# Recognition of toxin YoeB by a nanobody

The target is toxin YoeB from Candidatus Daviesbacteria, or possibly one domain of it. The site spans a helical surface and the neighbouring N-terminal loop, where acidic side chains lie among hydrophobic ones.

Target sequence: MNLDPLRPKTVKYLQNHNLTTKFEKQVELLLRDFRHPGLHNELLEPKEFGVRSFRINRSYRALFIYDQDMDTIRIVKITKHYQ

Starting binder, a 126-residue nanobody: QVQLQESGGGLVQAGGSLRLSCAASGGFSNNYLLAWFRQAPGKAREFAAGIDWRSGSTDYEDSVKGRFTISRDNAKNTMYLQMNSLKPEDTAVYYCAAKFGVLSPLSFPESKLSYWGKGTQVTVSS

Modelled complex:
């Protein structure tokens, strides 16, 4: 399972919120064990769009798409959990 | 989960050459940075050379520049360290180490390396 390169906007967001270390740990876990309980990996509504989220920390989640044909994760955005 | 196995260590005369290998397995991918560290008798373990597996970019400690060359074989998931013009001061246990690195600059602080091999002894005699 591979990870598409992060967009510069996403990298800047992670840096500005001091999330880089925790994000790297969580995405490495996702790539190794997609269903690991510590990820809180959820398929979001509307489910037909195939957007999932995983937990970065208590306050932040990463939204992503899994491309099954390419066996590849693409990070869509980083968001605060309270929404 | 990433597993690293060094090989190629041994005894060599000063001025000689040696090639170390590090085979990576267990969920290894191009998302990792790999490095060689070395620990001389009675000294702290120190960075020697490193490579970004995705880009092929390399970095070297000043004391080994021009003598050591790090390289990779993507097909075998194997990193190499070609060591030329060896000196008695190069005597150490050489370790392969790795970290997951999709956001990190090409940088190898020891505390950030998550996976370590068992090491291979290199002894350079006068």
């Amino acid at each position: 399972m591979n990870l598409d390169p992060l967009r510069p906007k996403t990298v800047k967001y992670l840096q500005n919120h001091n999330l880089t270390t925790k994000f790297e740990k969580q995405v490495e876990l996702l790539l190794r064990d997609f269903r690991h309980p510590g990820l809180h990996n959820e398929l979001l509504e509307p489910k037909e769009f195939g957007v999932r989220s995983f937990r970065i920390n208590r306050s932040y989640r990463a939204l992503f798409i899994y491309d099954q044909d390419m066996d590849t994760i693409r990070i869509v955005k980083i968001t605060k959990h309270y929404q | 989960q990433v597993q690293l196995q060094e090989s190629g260590g041994g005894l060599v005369q000063a001025g000689g050459s040696l090639r170390l290998s590090c085979a990576a397995s267990g969920g290894f991918s191009n998302n990792y940075l790999l490095a060689w560290f070395r620990q001389a008798p009675g000294k702290a373990r120190e960075f020697a050379a490193g490579i970004d597996w995705r880009s092929g970019s390399t970095d070297y400690e000043d004391s080994v520049k021009g003598r050591f060359t790090i390289s990779r074989d993507n097909a075998k998931n194997t990193m190499y360290l070609q060591m030329n013009s060896l000196k008695p001061e190069d005597t150490a246990v050489y370790y392969c180490a790795a970290k997951f690195g999709v956001l990190s600059p090409l940088s190898f602080p020891e505390s950030k390396l998550s996976y370590w091999g068992k090491g291979t002894q290199v002894t350079v005699s006068s």

Numbering runs sequentially along each chain rather than by an antibody scheme. Nothing here is measured: structures and outcomes are all computed.

At the start, the binder's CDR3 loop lays Phe100 across target Glu24, Val27, Glu28 and Leu31, Val102 against target Leu3, and Leu103 on a largely hydrophobic patch. Target Glu24 forms hydrogen bonds with binder Ser104 and the backbone of Val102 and Leu103, while target Glu28 forms them with binder Tyr32 (CDR1) and Tyr115 (CDR3). Each step modifies the current lead, the best design so far, and is judged against it.

## The CDR loops along the helical face

In step 1, R54V, L103S and Y115W are together predicted to weaken binding. Binder Arg54, in CDR2, only grazes target Leu3 and Pro5, but Leu103 covers a patch that small, polar serine would suit poorly. Tryptophan also lacks the hydroxyl that Tyr115 offers target Glu28. The variant cannot be placed reliably, so either explanation is an inference.

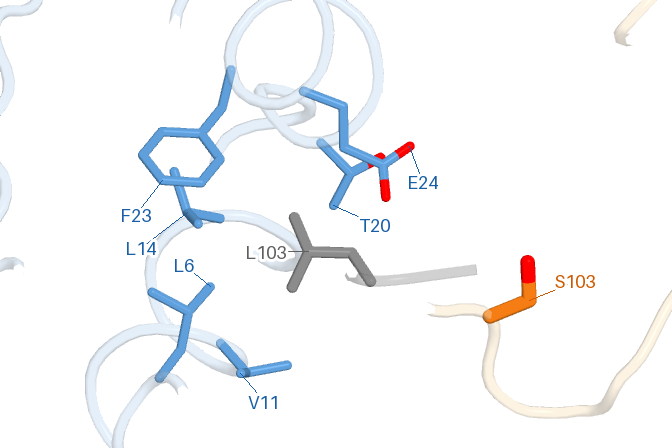
L103S overlaid on the earlier pose, with the old side chain gray, the new one orange, and target Leu6, Val11, Leu14, Thr20, Phe23 and Glu24 blue. Here and below, any dashes link polar atoms that lie close in one sampled model; the text goes by what most predictions agree on, which may be fewer bonds.

With Y32G, R54L and S104M in step 2, predicted binding suffers greatly. The changes remove the side chains that hydrogen bond to target Glu28 from binder position 32 and to Glu24 from position 104. No dependable pose emerges, but depriving both carboxylates of a partner is a plausible cause.

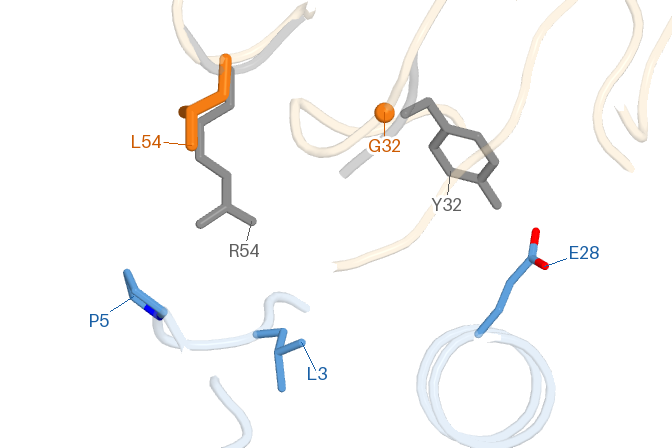
R54L and Y32G on the earlier pose, with target Leu3, Pro5 and Glu28.

Step 3 brings N31W, V102Y and L103I; the binder is now expected to bind less readily. Bulky rings replace binder Asn31, which brushes target Leu3 and Leu31, and the compact Val102, while isoleucine moves the branch at 103 nearer a backbone bonded to target Glu24. Crowding is possible, though the new arrangement is uncertain.

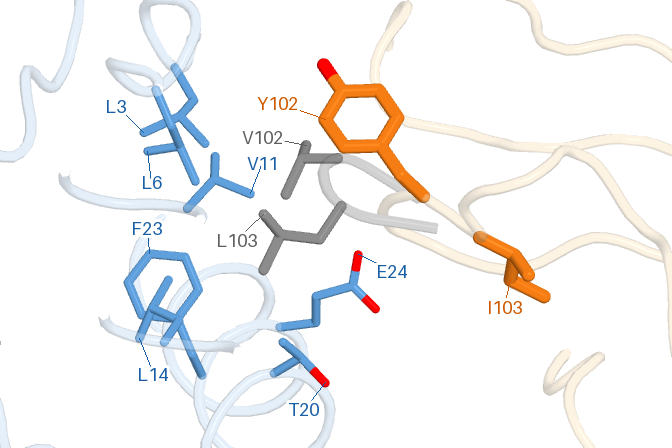
L103I and V102Y on the earlier pose, near target Leu3, Leu6, Phe23 and Glu24.

In step 4, F28N, G101T and P105E are predicted to strengthen binding greatly, and all are carried forward. Binder Phe28 has no lasting contact, whereas Asn28 makes a backbone-to-backbone hydrogen bond with target Met1. Thr101 hydrogen bonds to target Glu24, which glycine hardly reaches; Glu105, like the proline before it, has no steady partner.

Elsewhere in CDR3, Lys99 gains a salt bridge to target Glu24, Val102 trades target Leu3 for Leu6 and Phe23, and Leu103 leaves target Leu6 and Val11. Fuller pairing of Glu24 may help, but no single change can take the credit.

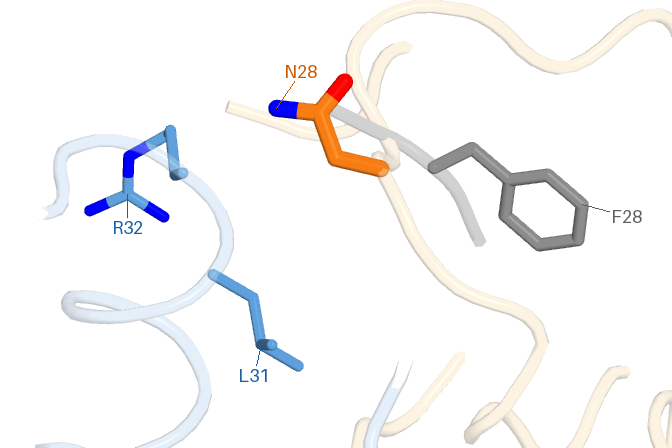
F28N, with the old binder laid onto the new pose, beside target Leu31 and Arg32.

## Around target Glu24 and Glu28

As for N28G, Y32L and F100D in step 5, modelled binding suffers severely. Leucine cannot reproduce the hydrogen bond from binder Tyr32 to target Glu28, and aspartate would put a negative charge where Phe100 lies against target Glu24 and Glu28. Repulsion seems likely, although the variant has no trustworthy pose.

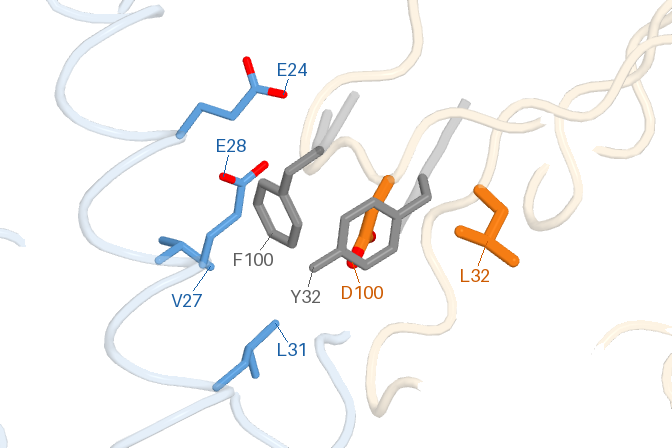
F100D and Y32L, with target Glu24, Val27, Glu28 and Leu31.

Step 6 introduces K99R; the binder is now predicted to bind more readily, and the change joins the current lead. The lysine's salt bridge to target Glu24 disappears, and arginine makes no stable target contact in its place. Binder Arg54 gains a hydrogen bond to the backbone of target Leu3, so the benefit may be indirect; the contacts at 99 do not explain it.

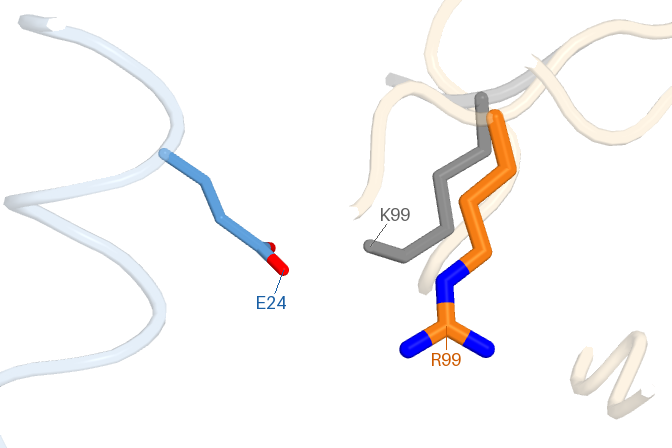
K99R, with target Glu24.

In step 7, F100Y is predicted to weaken binding sharply. The binder's ring still lies on target Glu24, Val27 and Glu28 but loses Leu31, and binder Arg54 loses its new hydrogen bond. Only a hydroxyl is added, which suggests that this spot needs a closely fitting, nonpolar ring.

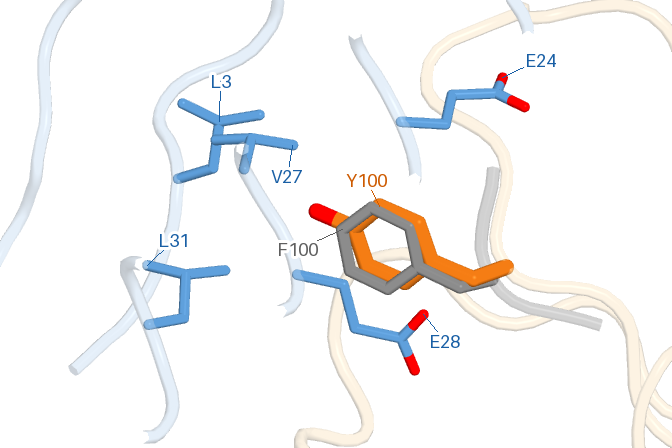
F100Y, with target Leu3, Glu24, Val27, Glu28 and Leu31.

With N30G, T101S and V102S in step 8, computed binding suffers heavily. Binder position 30 gives up only a faint contact with target Asn2. Ser101, however, fails to keep the threonine's bond to target Glu24, and Ser102, though bonded to Glu24, abandons target Leu6 and Phe23. New binder contacts with target Asn2 and Leu3 apparently cannot make up for the branched side chains.

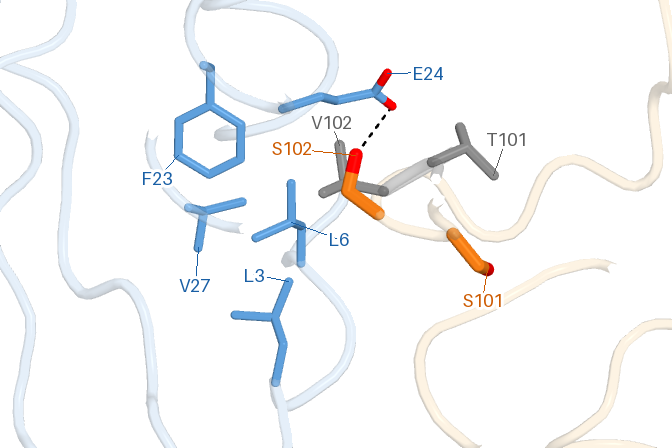
V102S and T101S, with target Leu3, Leu6, Phe23, Glu24 and Val27.

Step 9 combines Y32N, V102G and Y115R; the binder is now expected to bind far less readily. It loses both tyrosines that hold target Glu28, along with the valine resting on target Leu6 and Phe23. Arginine could in principle pair with Glu28, but no reliable structure supports this.

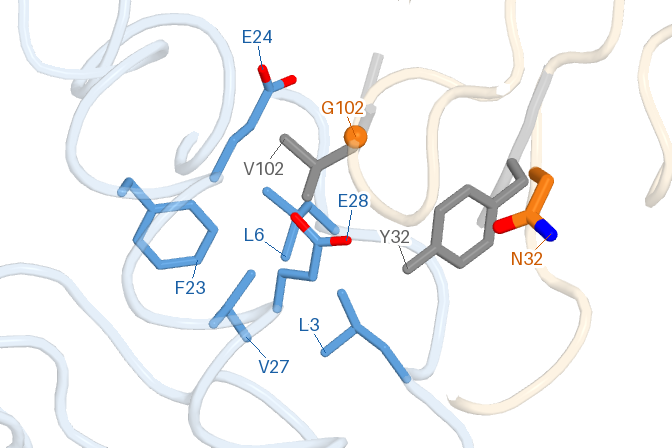
V102G and Y32N on the earlier pose, near target Leu6, Phe23, Glu24 and Glu28.

## The rim and the hydrophobic patches

In step 10, S29L, D52S and S55D are predicted to strengthen binding, and all enter the current lead. Binder Ser29, in CDR1, skims target Met1 and Leu31, while Leu29 has no persistent contact; neither do CDR2 positions 52 and 55, before or after. Binder Asn28 gains a hydrogen bond to target Asn2 as binder Arg54 loses its bond to target Leu3. These contacts leave the gain largely unexplained.

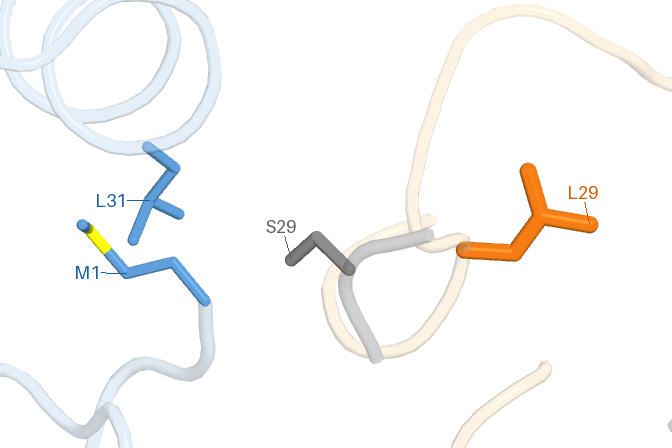
S29L, with target Met1 and Leu31.

In the case of F100H, step 11, predicted binding suffers greatly. Histidine is aromatic but smaller and more polar than phenylalanine, and probably a poor cover for target Val27 and Leu31. This change alone leaves the binder without a well-defined pose.

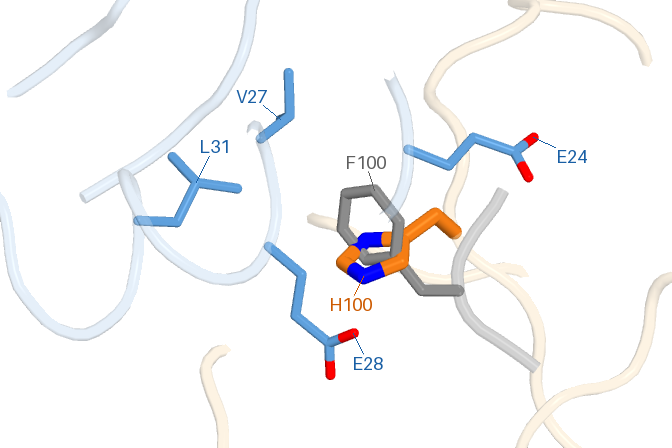
F100H, with target Glu24, Val27, Glu28 and Leu31.

Step 12 makes the change L103F; the modelled binder now binds less readily. In the current lead, Leu103 rests only on target Thr20, whereas phenylalanine also reaches Leu6, Val11, Leu14 and Glu24. Binder Val102 adds target Leu3 and Val27, but binder Tyr32 stops packing against target Glu28. The larger ring may buy local contact at the expense of the overall fit.

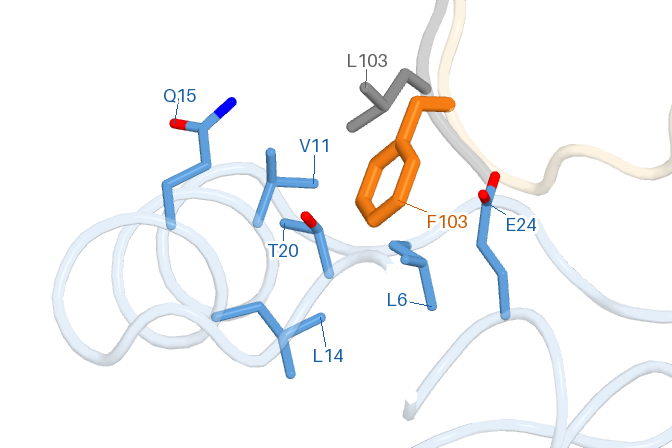
L103F, with target Leu6, Val11, Leu14, Gln15, Thr20 and Glu24.

## CDR1 and the neighbouring aromatic residues

In step 13, N30R, F100R and Y115N are predicted to weaken binding greatly. In the current lead, Asn30 hydrogen bonds to target Asn2, Phe100 covers target Val27 and Leu31, and Tyr115 holds target Glu28. The variant's placement is unresolved, but arginine seems ill suited to replace the ring, and asparagine may be too short to reach Glu28.

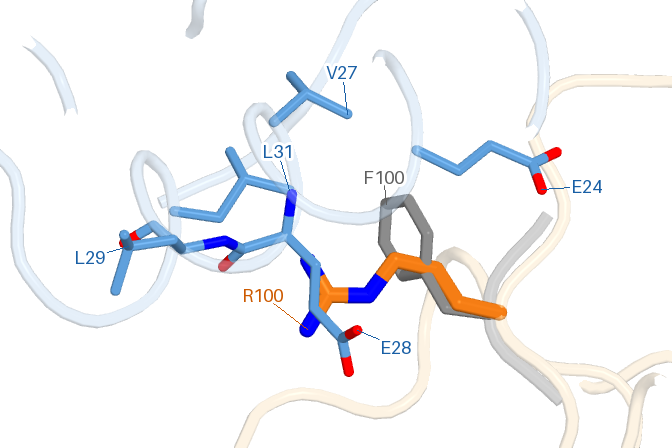
F100R on the earlier pose, with target Glu24, Val27, Glu28, Leu29 and Leu31.

With Y32K in step 14, computed binding suffers severely. Binder Lys32 forms a salt bridge with target Glu28 in place of the tyrosine's hydrogen bond and packing, and binder Asn28 loses its bond to target Asn2. A flexible charged chain, costly to strip of water, appears a poor substitute for a rigid ring bearing a hydroxyl.

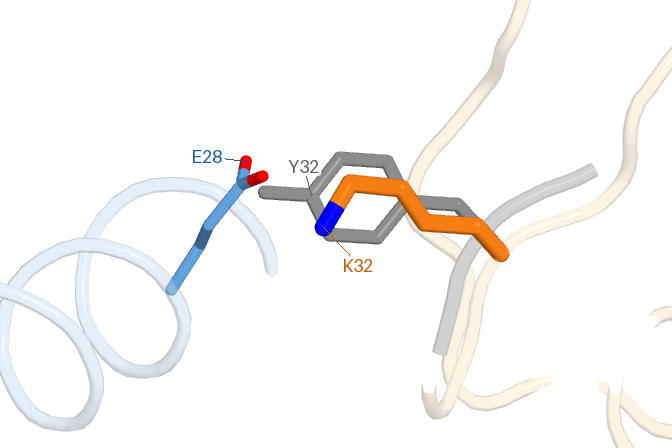
Y32K, with target Glu28.

Step 15 brings N31R, R54H and F100L; the binder is now predicted to bind far less readily. Binder position 31 still leans on target Leu3, and 54 still lacks a steady partner. Leu100 keeps target Glu24 and Glu28 but misses Val27 and Leu31, a likely cost given the other changes at 100. The binder also loses the Asn30 hydrogen bond and Tyr32 packing, while its Leu103 gains target Gln15 and its Ser114 bonds to target Glu28.

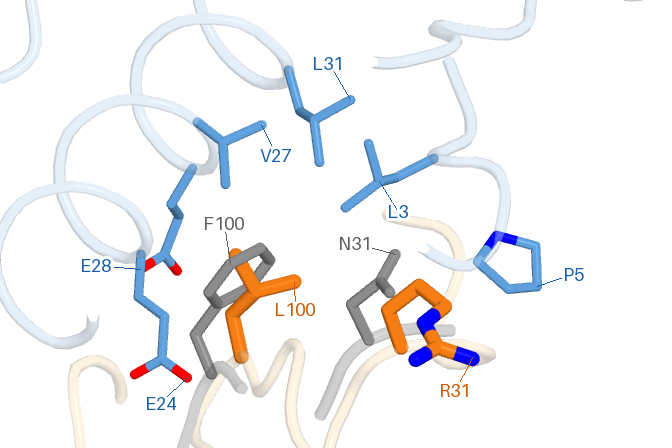
F100L and N31R, with target Leu3, Pro5, Glu24, Val27, Glu28 and Leu31.

In step 16, N30R alone is predicted to leave binding about the same, and it is not kept. Arginine packs against target Asn2 where asparagine forms a hydrogen bond, apparently an even trade. This suggests that the loss in step 13 stems mainly from one or both of the other changes.

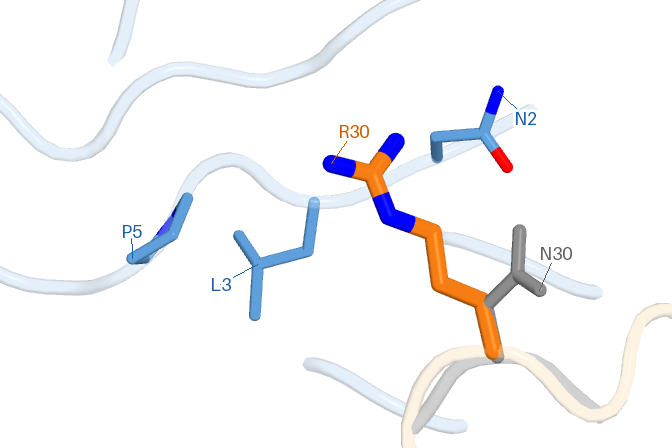
N30R, with target Asn2, Leu3 and Pro5.

## The whole interface

The best design comes from step 10. It carries F28N, S29L, D52S, S55D, K99R, G101T and P105E, has a confidently modelled interface, and is predicted to bind far better than the start.

Final sequence: QVQLQESGGGLVQAGGSLRLSCAASGGNLNNYLLAWFRQAPGKAREFAAGISWRDGSTDYEDSVKGRFTISRDNAKNTMYLQMNSLKPEDTAVYYCAARFTVLSELSFPESKLSYWGKGTQVTVSS

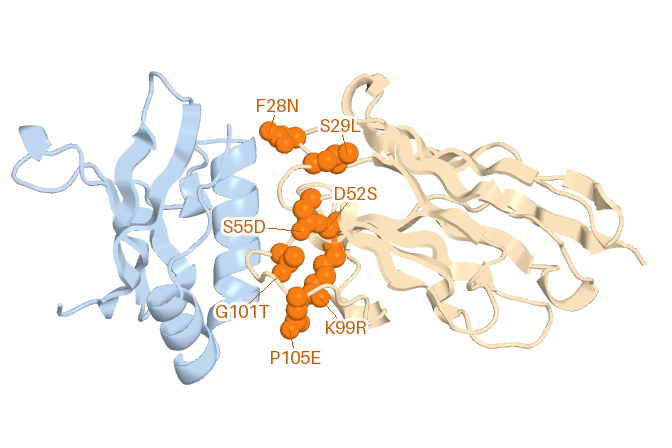
The final complex, with the target pale blue, the binder pale orange and the side chains that differ from the start as orange spheres.

The predictions favor a binder that meets the target's glutamates with neutral hydrogen bond donors while covering the hydrophobic surface beside them. On the binder, that means phenylalanine at 100 over target Val27 and Leu31, tyrosines at 32 and 115 on target Glu28, threonine at 101 for target Glu24, and valine at 102 against target Leu6 and Phe23. Single changes support Phe100 and Tyr32, as well as leucine over phenylalanine at 103 and arginine over lysine at 99; the evidence at 101, 102 and 115 comes only from combined changes. Position 30, at the rim, accepts asparagine or arginine.

The predictions disfavor smaller or more polar residues at binder position 100, extra bulk at 103 and, less certainly, trimming 101 and 102. They also caution against exchanging a well-packed tyrosine for a positive charge simply because the target surface is acidic.